The target is a transcription elongation factor GreA/GreB C-terminal domain-containing protein from Pseudomonadota.

Target sequence: MATTTLDERLLSELDHVRLSALVRRNPTAADGPLERLLDGASTVPPCDVPPDIVTMHSQVQVADPTTGERSLLILAYPTEADPATGRVSVLSPVGVALLGLRVGETASWTTPDGRHHGARVEAIPYQPEASGDHTG

Starting minibinder sequence: MSRERMEKMSREELEELLEELQEMLKKAQEEYEKVKKEQEEYKKDPEKFGKGAMSSFMLLFLREHWESEIHLLKKRIKNTKELLQ

In silico complex, binder last:
Amino acid sequence: MATTTLDERLLSELDHVRLSALVRRNPTAADGPLERLLDGASTVPPCDVPPDIVTMHSQVQVADPTTGERSLLILAYPTEADPATGRVSVLSPVGVALLGLRVGETASWTTPDGRHHGARVEAIPYQPEASGDHTG
Amino acid sequence: MSRERMEKMSREELEELLEELQEMLKKAQEEYEKVKKEQEEYKKDPEKFGKGAMSSFMLLFLREHWESEIHLLKKRIKNTKELLQ
């Protein structure tokens, strides 16, 4: 089973700056998984982000590794989140687990009730950086 | 809302905030229970979920969302009550 830890992710410099500000504004995120991801991440300019990396506002097709069930998600900031339509917050367990992964890699996380979950990144139909949106 | 920001609020403002937070918590708990019931129905009869129905995978994400909202609201309610003592 191929899984990627939170401390080996690649982010755009812009996403890293914005997410670091988010963590500073949100005391409940202190010492949490997003902060750990940011501390360990490598960064590149937005124009240098490979197109197969999950970034903020990317549309990501995921699949349950055991059942094959697929879903389309949009990785969003908390104020933009609407999970019923697939817009998941980067502060959510699934959101943090997806950020900075490559196509073919599997996100994994444990919910507070102790259950373990996975989501394989199968495709990124839309990535802002690849679409020429260099403002982020 | 940060603790620092709440410490600057009047007693009347804190009481209004507490009432709003409690109403939000009640609604979040209702939504959480609806998602749990949908998950149980999916497990019993997955074929009932036709086109347009929320997938089992998406129900998991929605449940995680409401679980997080409930946790945050309970923390904010506790903090607000402490300032009203």

All structures and outcomes here are computed predictions, not measurements, and real binding may differ.

K27N changes a lysine in the binder's second helix that has no steady contact with the target. The substitution seems not to matter for predicted binding. The asparagine makes no lasting contact either, and the starting design remains the parent, the best design so far.

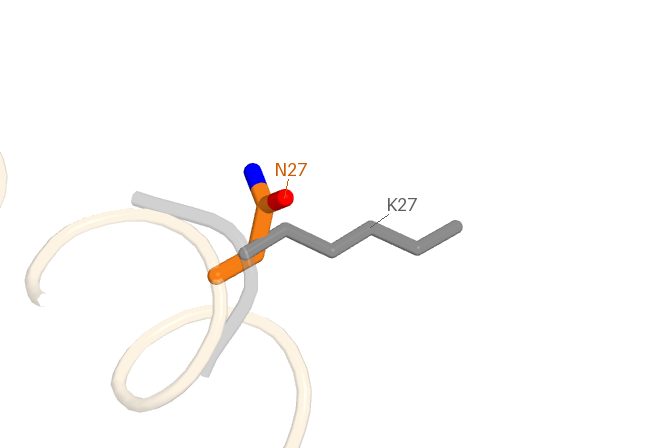
K27N, with the old side chain in gray and the new one in orange; target residues, blue in the other close-ups, are too distant to be drawn. Here and below, any dashes link polar atoms that lie close in one sampled model; the description keeps to bonds found in a majority of the models.

E64D shortens an acidic side chain in the binder's third helix that rests against target P93 and T111 and hydrogen-bonds to W109. Set against the parent, this variant has far superior predicted binding and becomes the new parent. The aspartate hydrogen-bonds to both W109 and H117 of the target. The pose shifts, bringing binder M54, M58 and F61 against target P83, V88 and V62, respectively, while F61 leaves V88. The shorter side chain probably lets the helix seat better.

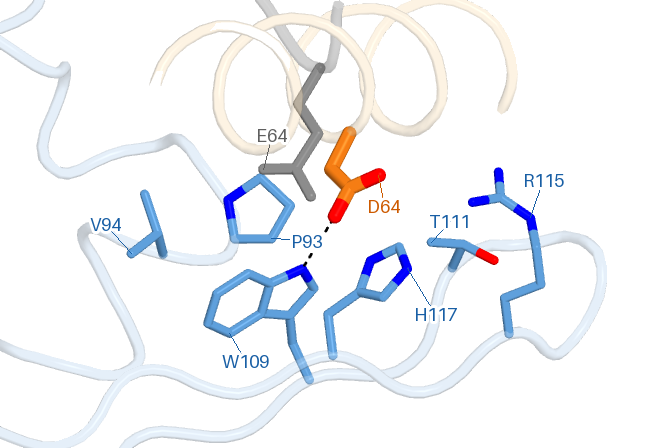
E64D with target P93, V94, W109, T111, R115 and H117.

H71W enlarges a third-helix ring that lies against target P112. Computed against the parent, the outcome is flat for binding. Tryptophan meets the same proline, as does binder E67 now, but the larger ring finds no additional partner. H71 stays.

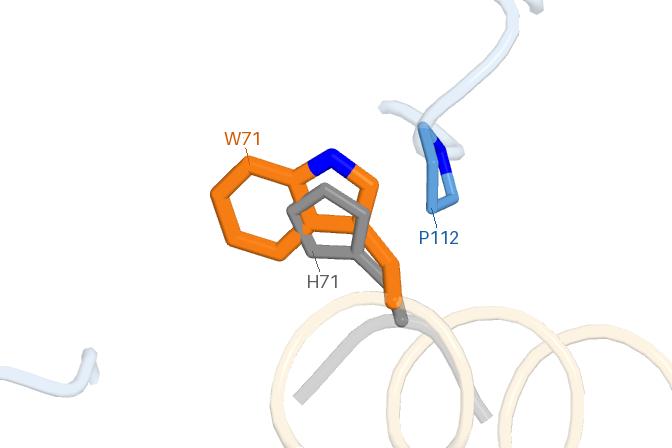
H71W beside target P112.

S56H replaces a serine at the start of the third helix that only grazes target E69. Relative to the parent, it does not appreciably alter the predicted association. Histidine makes fuller contact with that glutamate, apparently to little benefit, and is not kept.

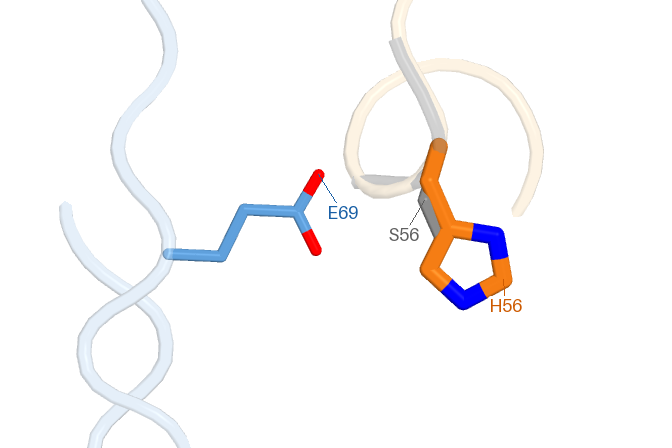
S56H beside target E69.

F61K puts a charge in place of a third-helix ring nestled among target V62, L73, V94, W109 and A119. With this substitution, the binder is expected to bind far worse. It adopts a different pose, in which the lysine forms a salt bridge with target D64, hydrogen-bonds to the G118 backbone and lies along W109 and H117. These contacts apparently cannot make up for vacating a hydrophobic pocket, so F61 stays.

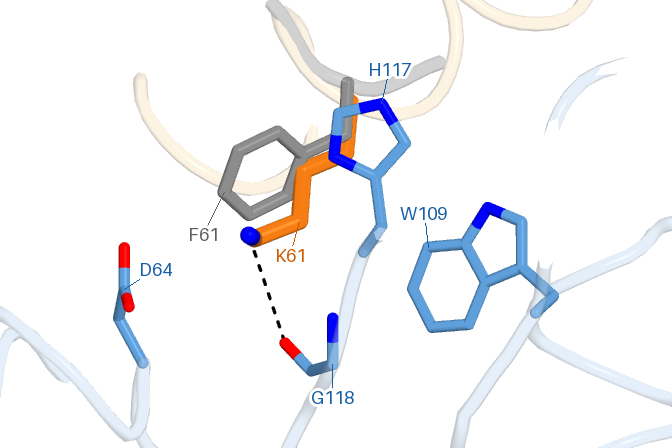
F61K with target D64, W109, H117 and G118, the old binder overlaid on the new pose.

S55N/S68T changes two binder serines: S55, in the loop before the third helix, brushes target E69 and S71, while S68, within that helix, touches target P93. Predicted affinity improves over the parent, and both substitutions are carried forward. N55 hydrogen-bonds to the backbone of target R70, and T68, with its extra methyl group, contacts both P93 and P112. Binder A53, M58 and E67 also pick up target T85, P83 and P112, respectively. Either substitution, or both, could account for the gain.

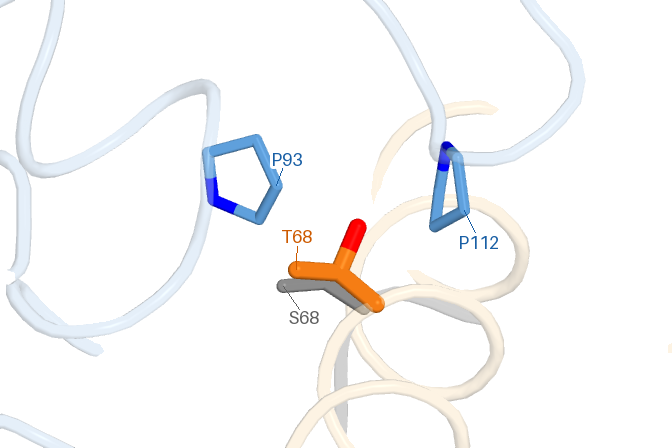
S68T with target P93 and P112.

D64K reverses the charge of the binder aspartate, which in this parent hydrogen-bonds to target W109 and H117, touches T111 and forms a salt bridge with R115. The substitution seems to hurt predicted binding badly and is dropped. The binder cannot be placed reliably, so its new contacts are unknown. Lysine's side chain cannot accept hydrogen bonds and is probably repelled by R115.

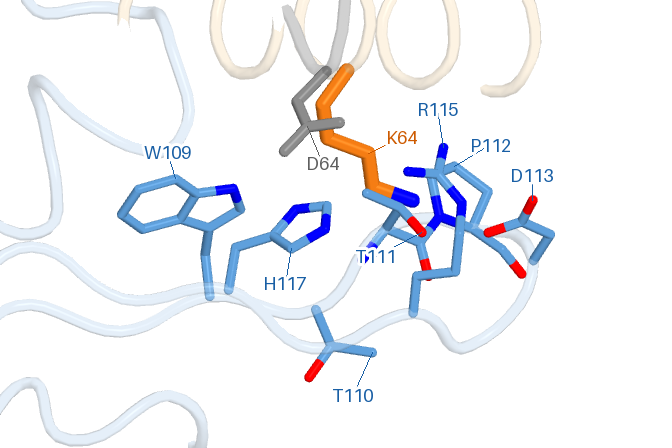
D64K overlaid on the parent's pose, near target W109, T111, R115 and H117.

L60R replaces a third-helix leucine that leans on target H117. In predicted binding, the variant is indistinguishable from the parent and is not adopted. Arginine still lies against H117, perhaps using its aliphatic stem as leucine would. Some contacts vanish without evident cost, including the hydrogen bond between binder D64 and target H117.

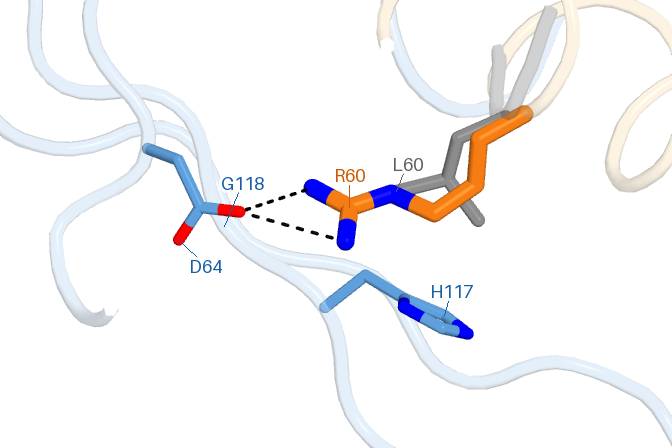
L60R with target D64, H117 and G118.

L60I changes the branching of the same leucine next to target H117. The computed comparison with the parent is neutral for binding. Isoleucine keeps the contact, suggesting that the exact side-chain shape matters little here, and L60 stays.

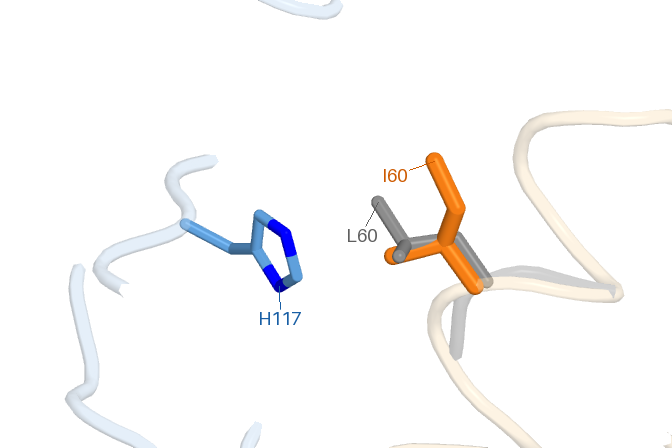
L60I beside target H117.

M58E puts an acid in place of a third-helix methionine that sits against target P83, G86 and V88. Relative to the parent, it greatly weakens the modelled association and is dropped. The glutamate hydrogen-bonds to target S71 instead, the pose shifts, and binder M1, L21 and M24 lose contact with target P27. The largely nonpolar patch that suits methionine is probably a poor place to bury a carboxylate.

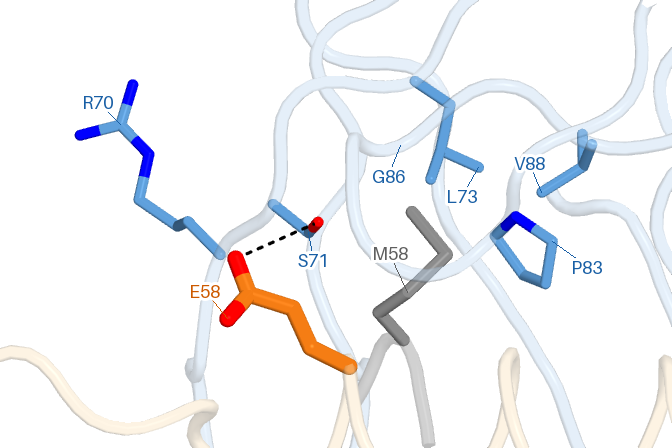
M58E with target R70, S71, L73, P83, G86 and V88.

D64L swaps the binder aspartate that engages target W109, T111, R115 and H117 for a nonpolar residue of similar shape. If this substitution is made, the binder is predicted to bind far worse, so the aspartate stays. No dependable pose emerges. Together with D64K, this suggests that the site needs the carboxylate's hydrogen bonds and charge, and that avoiding a positive charge is not enough.

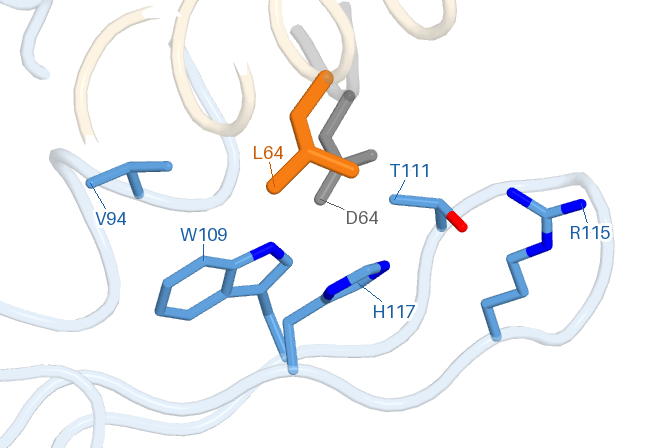
D64L with target V94, W109, T111, R115 and H117.

E47G removes a side chain from a binder loop, at a position with no persistent target contact. Predicted affinity shows no real departure from the parent. Glycine also stays clear of the target, and any added flexibility appears unimportant. The parent is unchanged.

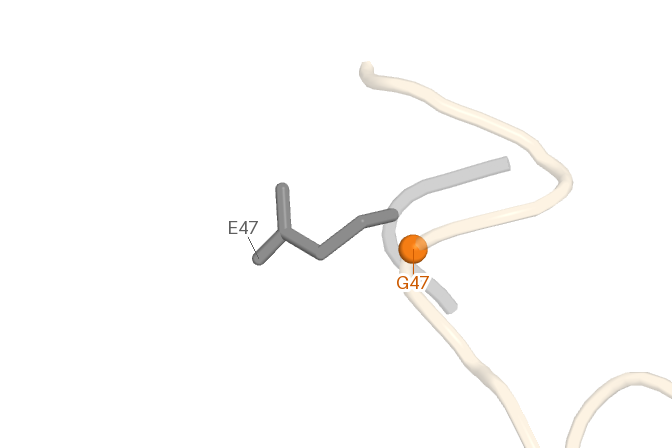
E47G, with no target residue near enough to be drawn.

L72P replaces a third-helix leucine that rests on target T28. It seems to hurt predicted binding severely and is dropped. Proline hardly reaches T28, and distant contacts go too: binder A53 and M54 leave target T85 and P83, and binder F57 loses its backbone hydrogen bond to target E69. Lacking an amide hydrogen, proline likely distorts the helix that carries most of the interface.

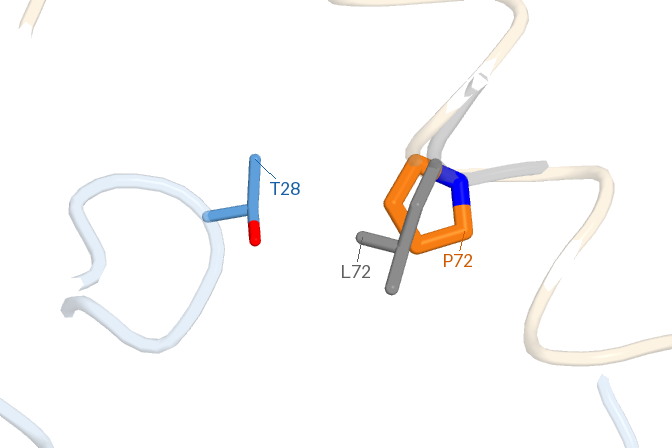
L72P beside target T28, the old binder overlaid on the new pose.

S56H is tried again, now in a parent where the serine's backbone hydrogen-bonds to target E69. Set against this parent, the variant has comparable predicted binding and is not kept. Histidine touches and hydrogen-bonds to that glutamate, but binder N55 loses its bond to target R70 and binder E67 leaves target P112. The gains and losses may cancel.

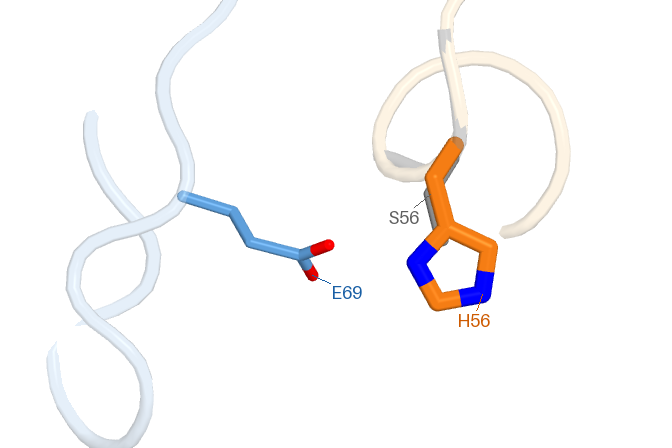
S56H with target E69.

E67R reverses the charge of a third-helix glutamate that touches target P112, lies near the acidic D113 and forms a salt bridge with R115. Computed against the parent, the outcome is strongly negative for binding, and E67 stays. The variant's placement is too uncertain to assign contacts. Although arginine could in principle pair with D113, trading attraction to R115 for repulsion probably matters more.

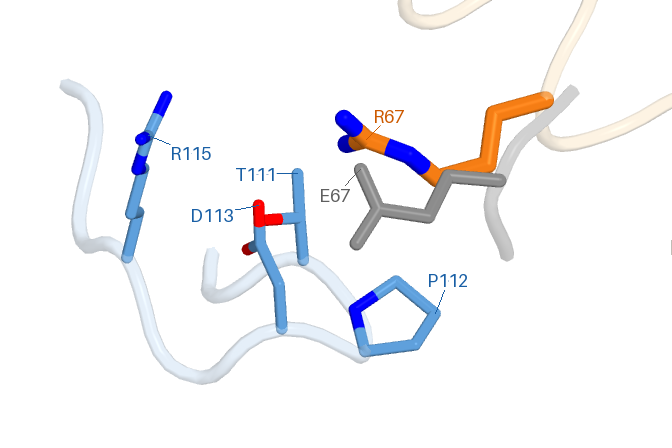
E67R with target T111, P112, D113 and R115.

T68L/R76G alters two third-helix residues: T68 touches target P93 and P112, and R76 hydrogen-bonds to the backbone of target P27 and A30. Relative to the parent, the pair leaves the predicted association about the same and is not carried forward. L68 retains only P93, and G76 has no steady contact. The lost interactions may be dispensable, or the substitutions may offset each other.

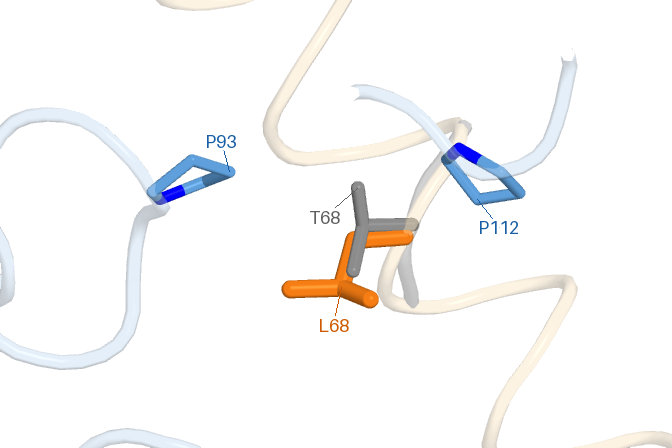
T68L with target P93 and P112.

R76V changes only the binder arginine that bonds to the backbone of target P27 and A30. Predicted affinity improves, and the variant becomes the parent. Valine gives up both hydrogen bonds and merely skims P27, so the contacts do not explain the gain. Possibly holding a long, charged side chain against this target loop costs more than its bonds return.

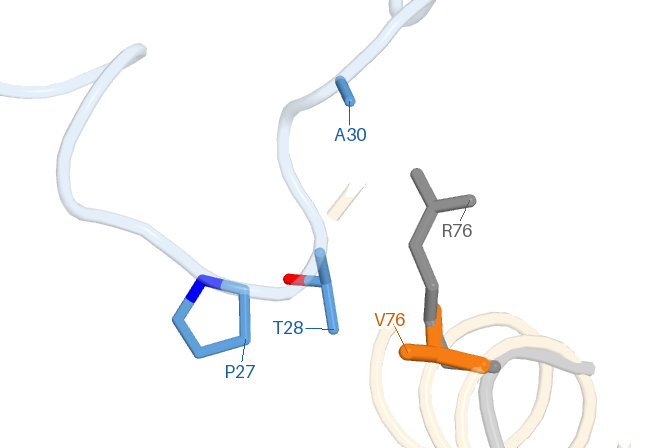
R76V with target P27, T28 and A30.

The best design overall is S55N/E64D/S68T/R76V, which has a confidently modelled interface and is predicted to bind far better than the start.

Its sequence: MSRERMEKMSREELEELLEELQEMLKKAQEEYEKVKKEQEEYKKDPEKFGKGAMNSFMLLFLRDHWETEIHLLKKVIKNTKELLQ

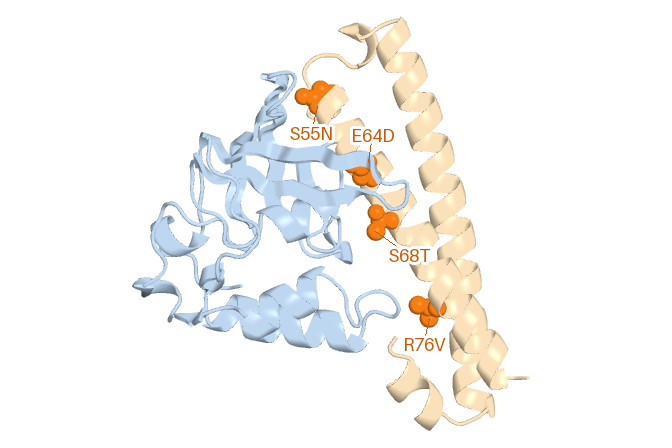
The final complex, with the target in pale blue, the binder in pale orange and the side chains that differ from the start as orange spheres.

The predictions favor a binder whose intact third helix presents a hydrophobic cluster followed by an acidic pair. In the cluster, an aromatic F61 fills the pocket of target V62, L73, V94 and W109, and a nonpolar M58 covers target P83, G86 and V88. Binder F57 also lies broadly across the target's strands, though no variant tests it. In the acidic pair, binder D64 and E67 both form salt bridges with target R115. Aspartate is much preferred to glutamate at position 64, where it hydrogen-bonds to target W109 and H117.

Around this core, the predictions favor binder N55 and T68, tested only together, and valine over arginine at 76. Binder positions 27, 47, 56, 60 and 71 tolerate the substitutions tried without benefiting. The changes to avoid are a charge in place of M58 or F61, loss of the acid at 64, a positive charge at 67, and proline within the helix at 72.